The binder covered a largely hydrophobic surface of a bacterial DUF433 domain-containing protein, formed by helices, a loop near the N terminus and the C-terminal tail. The structures and binding effects described here, however plausible, were computed rather than measured.

Target sequence: MLQEFLISRDQEVMGGTPVFAGTRVPVQALIEELMAGRSIHEFQEGYPRVETEQIIELLRRVSEMLETAHI

Starting nanobody, numbered sequentially along the chain: QVQLVESGGGSVQAGGSLRLSCAASGYNFIRFATAWFRQAPGKGDERVAVIYIGDGYTNYADSVKGRFTISQDNAKNTVYLQMNSLKPEDTALYYCASVIFDSDAELTLNWGQGTQVTVSS

The two are predicted to dock like this:
Amino acid sequence: MLQEFLISRDQEVMGGTPVFAGTRVPVQALIEELMAGRSIHEFQEGYPRVETEQIIELLRRVSEMLETAHI
Amino acid sequence: QVQLVESGGGSVQAGGSLRLSCAASGYNFIRFATAWFRQAPGKGDERVAVIYIGDGYTNYADSVKGRFTISQDNAKNTVYLQMNSLKPEDTALYYCASVIFDSDAELTLNWGQGTQVTVSS
């Protein structure tokens, strides 16, 4: 549900590679840019089709999952 | 689909070092973040270290800050916890957990089975 809004896979889009919904931008591209030390703004300059809301909500969800995790 | 396997635990004398590994394996997944947790006898769980996406952001529990370092090797899909200046109170079962986007297009929290660390005086 919420993940379908943020990330999609379609065999017709890059062979099923996970992309930001509504784009052809791989989620892995965000990972690689952040690993290289670039900011979200720098990423968006190269991939303007990805909305800030999509990136922030993805990162918020990741953080919340770890924040509430228990053994 | 995605399995996390911890390794590197064992027994060591106080002041010693160990490096824990959390290796991820599976098909067509993305690892967004990983945390190390520990559970000592008679205590609740404690999140000791977190790493988000590459080497960008890390956070540590006050109890381990300056002694433990979390890092990752994306080529090996492995996250490490370097533990230096170990103390008896670091004795615990250590678990890794990762936030994974897996082949089912689901954002999930995946756990390893844990690896025991025992620090003797």

The binder's CDR loops lay against target residues including Val27, Ile31, Met35 and Val62, while its framework residues Phe37, Asp45, Tyr95 and Trp111 held the target's tail.

The first variant changed binder Phe32 to Lys, Tyr52 to Arg and Leu107 to Ile. On the target, Phe32 had covered Val27, Ile31, Leu58 and Val62; Tyr52 had met Val62, Ser63 and Leu66; and Leu107 had touched Gln3 and Met65. The combination was a predicted loss for binding. No reliable pose emerged, plausibly because charges had replaced aromatic rings against a nonpolar surface.

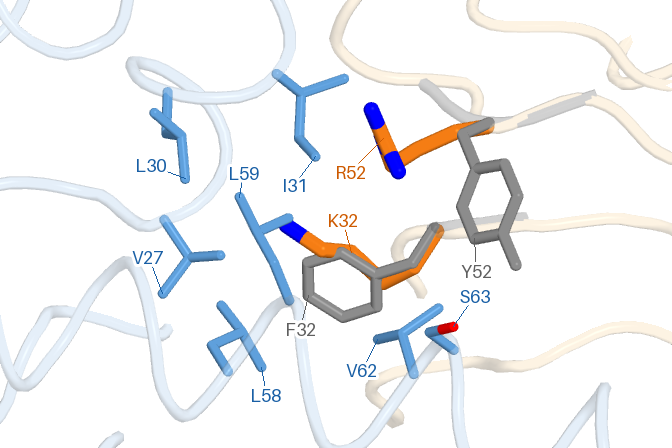
Tyr52 to Arg and Phe32 to Lys are overlaid on the earlier pose near target Ile31, Val62 and Ser63, with old side chains gray, new ones orange and target residues blue. Dashes in these pictures mark polar contacts in a single prediction; the text follows the consensus of the predictions, so the two can differ.

In CDR3, Ala105, which grazed target Gln3 and Arg9, was changed to Gly. With this replacement, the modelled complex was weaker. The binder could not be placed with confidence, and added loop flexibility seemed a likelier cause than the loss of such marginal contacts.

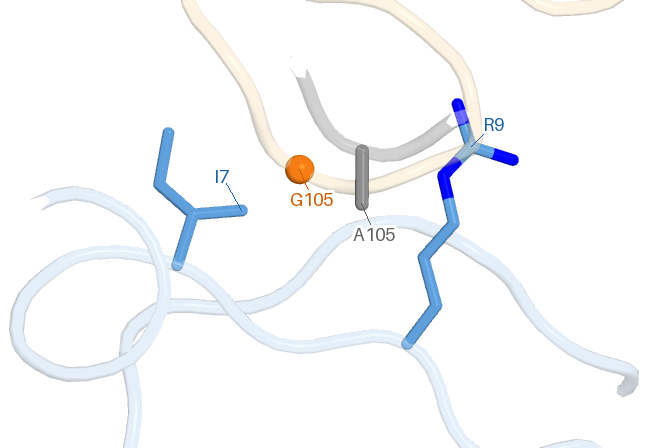
Ala105 to Gly is overlaid on the earlier pose beside target Ile7 and Arg9.

Glu106 to Arg reversed the charge of a CDR3 residue that only brushed target Gln3. The prediction classed it as affinity-neutral. Arg106 stayed equally peripheral, suggesting that charge mattered little there, and the starting design remained the running best.

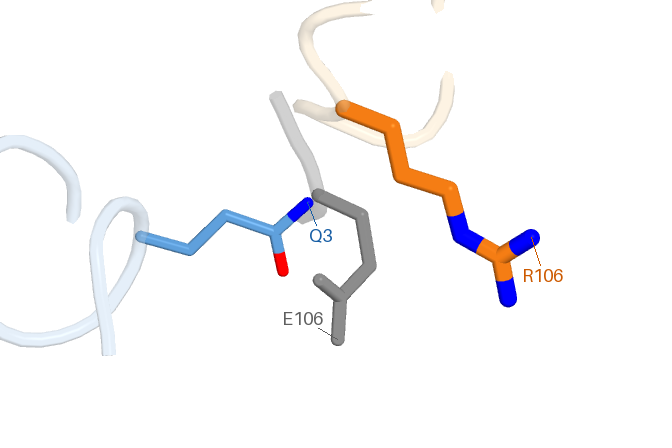
Glu106 to Arg is shown beside target Gln3.

The next variant combined Ile30 to Phe, Ile53 to Thr and Gly54 to Phe. Ile30 in CDR1 had rested on target Val27 and Ile31; in CDR2, Ile53 had met target Ile31 and Met35, and Gly54 had skimmed Met35. This binder was expected to bind more avidly than the running best, and all three replacements were carried forward. Phe30 covered target Ile31, Leu34 and Met35, Phe54 reached target Leu59, and Thr53 made no lasting contact. The new aromatic packing may have outweighed the contacts lost, including those of binder Phe101 with target Ile7 and Pro18.

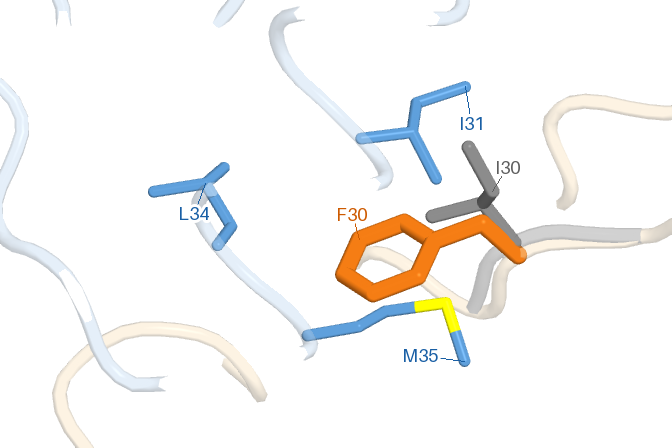
Ile30 to Phe is shown near target Ile31, Leu34 and Met35, with the old binder overlaid on the new pose.

Phe30 to Ile was then joined by Ala33 to Asn and Tyr52 to Met. Phe30 had occupied the patch around target Leu34, Ala33 had touched target Leu66, and Tyr52 had lain on target Val62 while hydrogen bonding to Ser63. The variant was a far weaker predicted binder than the running best. It had no dependable pose, and the loss could not be assigned to any one replacement.

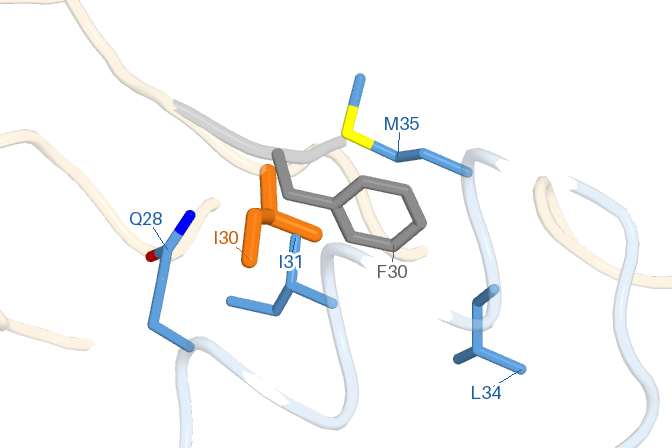
Phe30 to Ile is overlaid on the earlier pose near target Ile31, Leu34 and Met35.

Another variant changed Tyr52 to Phe, Phe101 to Tyr and Thr108 to Pro. Tyr52 had bonded to target Ser63, Phe101 had covered target Val27 and Ile31, and Thr108 had grazed target Met65. The set amounted to a large loss in computed binding. No trustworthy pose resulted; a missing hydroxyl at position 52, an added one against nonpolar residues and a constrained CDR3 backbone were all possible causes.

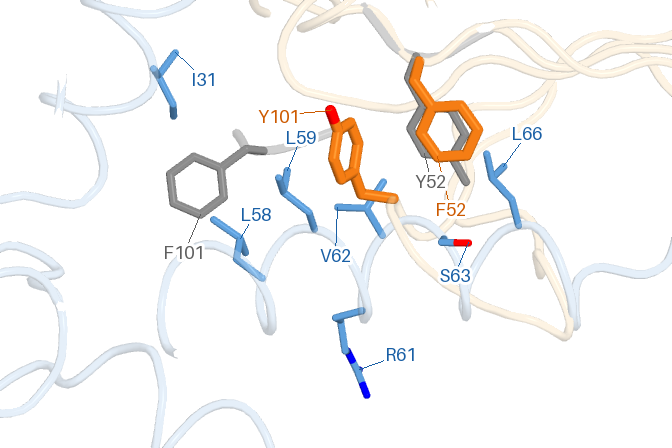
Phe101 to Tyr and Tyr52 to Phe are overlaid on the earlier pose near target Ile31, Val62 and Ser63.

Phe32 to His, Tyr52 to Gly and Ala105 to Val came next. On the target, Phe32 had contacted Leu58, Leu59 and Val62, Tyr52 had engaged Val62 and Ser63, and Ala105 had rested on Pro18. When these replacements were introduced, the predicted complex was much weaker. Its geometry was uncertain, perhaps because so much hydrophobic packing against the target helix had been removed.

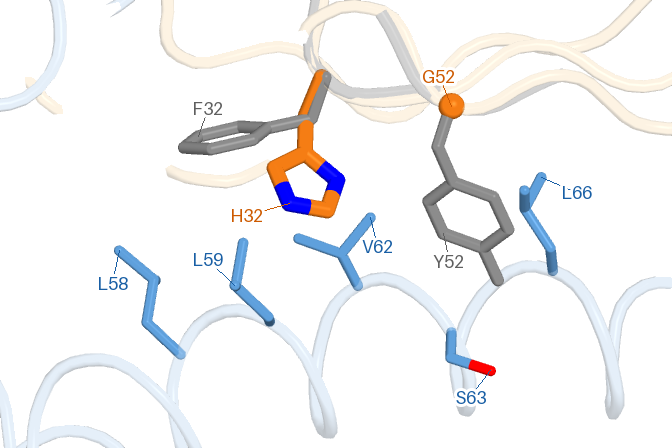
Phe32 to His and Tyr52 to Gly are overlaid on the earlier pose near target Leu58, Val62 and Ser63.

Tyr52 to Phe was then made alone, removing only the hydroxyl that bonded to target Ser63. It was predicted to be strongly affinity-reducing. Although the ring remained, no reliable pose was found, which implied that the hydrogen bond helped to position the binder.

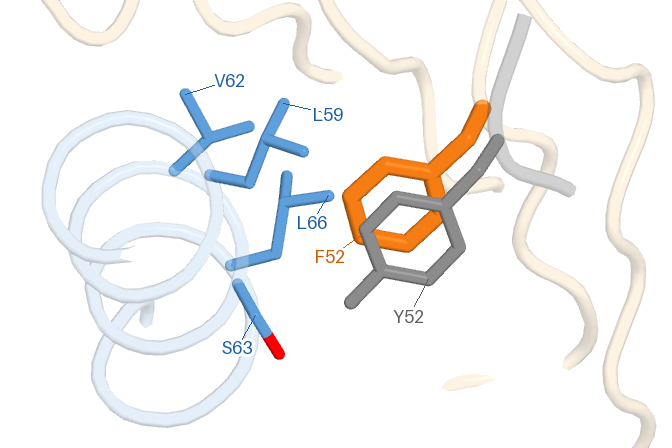
Tyr52 to Phe is shown near target Val62, Ser63 and Leu66.

Phe101, lying against target Val27 and Ile31, was changed to Leu. The resulting binder was expected to bind more avidly, and it became the running best. Leu101 kept the same partners, while binder Arg47 gained a salt bridge to target Glu67 and binder Asp45 lost a hydrogen bond to target His70. The smaller, branched side chain may have fitted this aliphatic patch better.

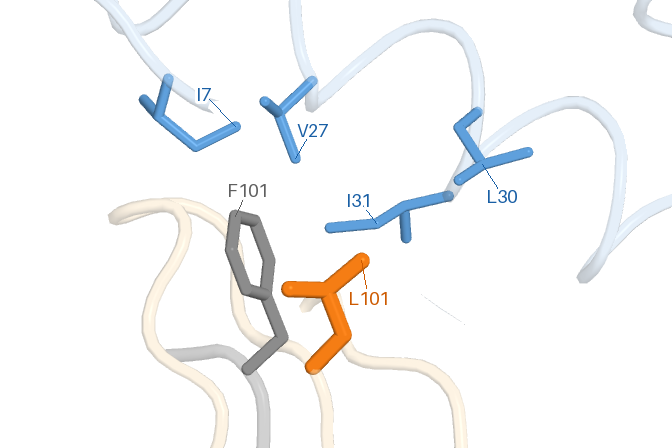
Phe101 to Leu is shown against target Val27 and Ile31.

Val50 to Met lengthened a CDR2 side chain that scarcely reached target Leu66. This variant was a weaker predicted binder than the running best. Met50 did pack against Leu66, but binder Phe30 and Phe32 shifted from target Leu34 to Ile31, and binder Asn28 lost its hydrogen bond to target Gln28. The added bulk may have displaced the binder.

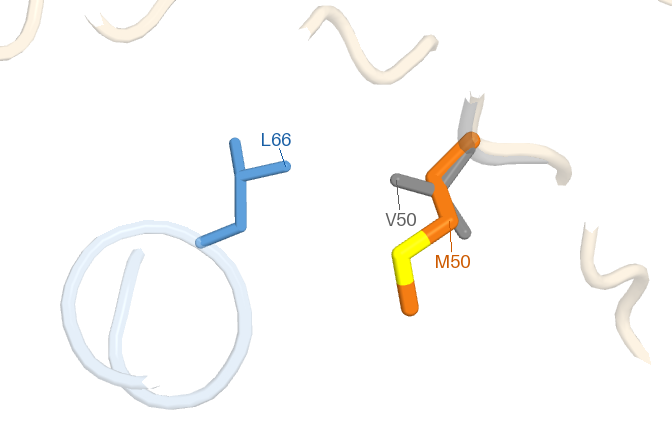
Val50 to Met is shown beside target Leu66, with the old binder overlaid on the new pose.

Phe54, by then resting on target Ile40 and Leu59, was returned to Gly. The reversion counted as a loss for predicted binding. Gly54 formed a backbone-to-backbone hydrogen bond with target Met35, and CDR1 again let go of target Leu34. In this background, the bond apparently did not repay the lost packing.

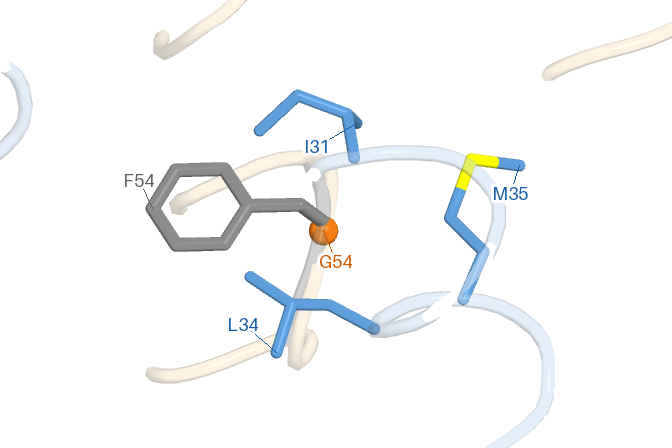
Phe54 to Gly is shown near target Leu34 and Met35, with the old binder overlaid on the new pose.

Phe32 to Trp was combined with Asp102 to Thr and Ala105 to Val. On the target, Phe32 had sat among Leu34, Leu58, Leu59 and Val62, Asp102 had brushed Ile31, and Ala105 had met Ile7, Pro18 and Val27. With these changes, the modelled complex was far weaker. Trp32 traded target Leu34 for Val27, Leu30 and Ile31, Val105 traded target Val27 for Arg9, and Thr102 had no stable partner. Binder Glu106 lost a salt bridge to target Arg9. Crowding was possible, but the contacts did not clearly explain so large a loss.

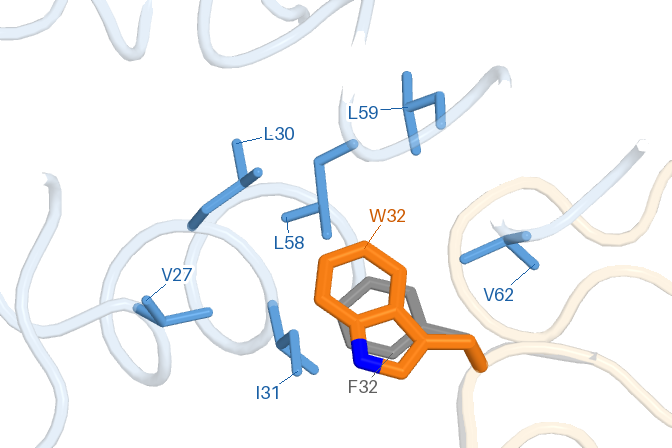
Phe32 to Trp is shown among target Val27, Ile31, Leu58 and Val62, with the old binder overlaid on the new pose.

A further variant changed Phe30 to Leu, Phe54 to Gly and Asp102 to Asn. Phe30 had touched target Leu34, Phe54 had covered target Ile40 and Leu59, and Asp102 had grazed target Ile31. The set was computed to be affinity-enhancing and was carried forward. Leu30 settled on target Val27, Gln28 and Ile31, Gly54 bonded to the backbone of target Met35, and Asn102 lightly touched target Pro18. Because Gly54 alone had been unfavorable, the gain presumably depended on Leu30, Asn102 or both.

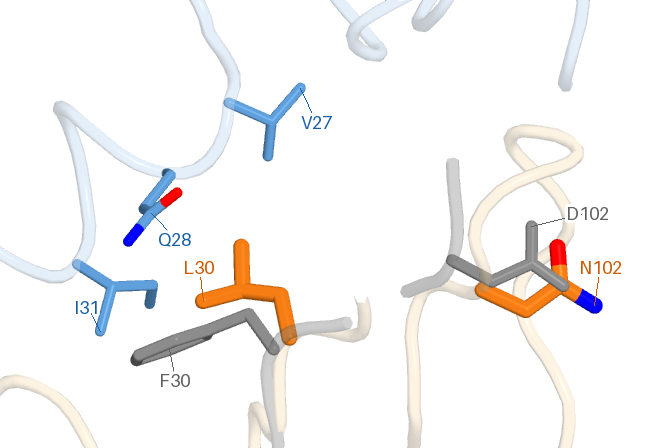
Phe30 to Leu and Asp102 to Asn are shown with target Val27, Gln28 and Ile31, with the old binder overlaid on the new pose.

Leu30 to Ile, Leu101 to Phe and Asp104 to Gly followed. On the target, Leu30 had covered Val27, Gln28 and Ile31, Leu101 had met Ile7, Pro18 and Val27, and Asp104 had skimmed Arg9. This binder was expected to bind much less avidly than the running best. Ile30 lost target Ile31, Phe101 lost target Val27, and Gly104 remained peripheral. Poorer packing and a looser CDR3 may both have contributed.

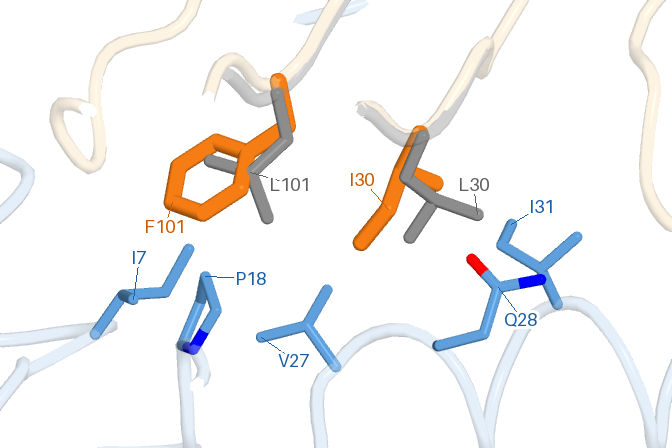
Leu101 to Phe and Leu30 to Ile are shown near target Ile7, Pro18, Val27 and Ile31.

Gly54, bonded to the backbone of target Met35, was changed to Phe alone. The variant was a weaker predicted binder than the running best. Phe54 reached target Leu34 and Leu59, but the backbone bond disappeared and binder Phe32 lost contact with Leu59. The preference at position 54 therefore seemed to depend on context, possibly on whether binder position 30 held Phe or Leu.

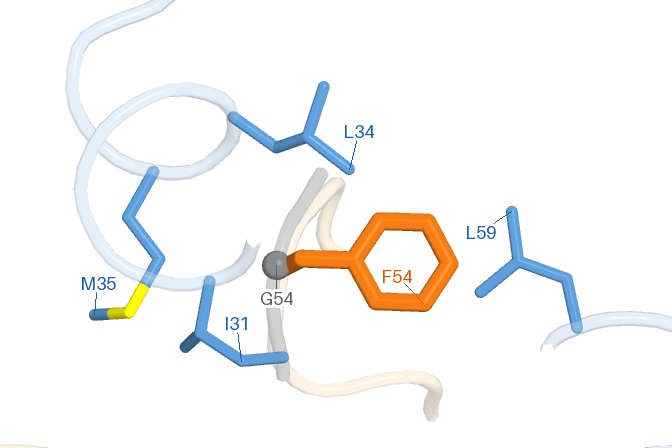
Gly54 to Phe is shown near target Leu34, Met35 and Leu59.

Leu30 to Asp was combined with Tyr52 to Gly and Ala105 to Leu. Leu30 had lain on target Val27, Gln28 and Ile31, Tyr52 had bonded to target Ser63, and Ala105 had touched target Pro18. The result was a heavy loss in predicted binding. No credible pose remained, consistent with a charge facing nonpolar residues, the missing tyrosine or crowding near Pro18.

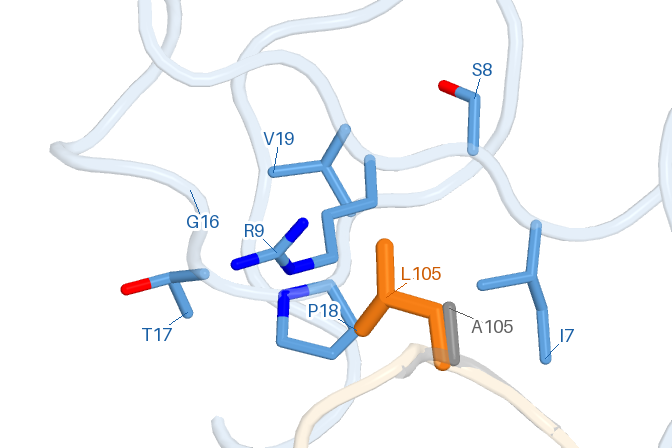
Ala105 to Leu is overlaid on the earlier pose near target Ile7, Arg9 and Pro18.

The best design overall differed from the start by Ile30 to Leu, Ile53 to Thr, Phe101 to Leu and Asp102 to Asn, and was predicted to bind far better.

Final sequence: QVQLVESGGGSVQAGGSLRLSCAASGYNFLRFATAWFRQAPGKGDERVAVIYTGDGYTNYADSVKGRFTISQDNAKNTVYLQMNSLKPEDTALYYCASVILNSDAELTLNWGQGTQVTVSS

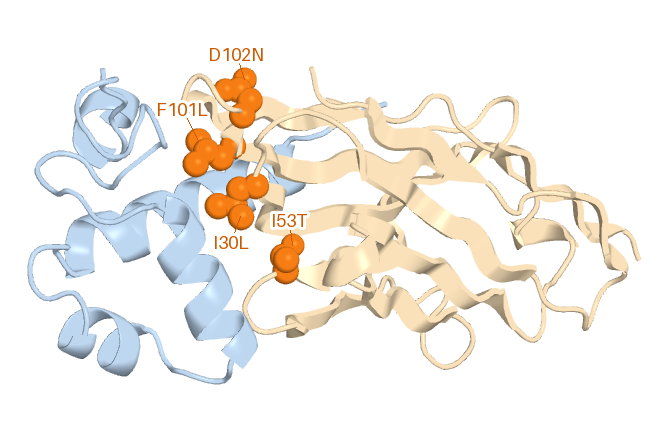
The final complex is shown with the target pale blue, the binder pale orange and the side chains that differ from the start as orange spheres.

Overall, the predictions favored a binder that met the target's helices with well-fitted hydrophobic side chains: Leu30 and Leu101 around target Val27, and Phe32 between target Ile31 and Val62. The clearest requirement was Tyr52, with its hydroxyl bonded to target Ser63. Alongside Leu30 and Asn102, Gly was preferred to Phe at position 54, where the backbone paired with target Met35. Ala105 was preferred to Gly, while larger residues there appeared only in unfavorable combinations. Binder Val99 and the framework contacts with the target's tail were retained but never varied. The predictions argued against replacing Tyr52 or lengthening Val50 to Met and, less certainly because the evidence came from combined replacements, against charges at positions 30 and 32 or His or Trp at position 32.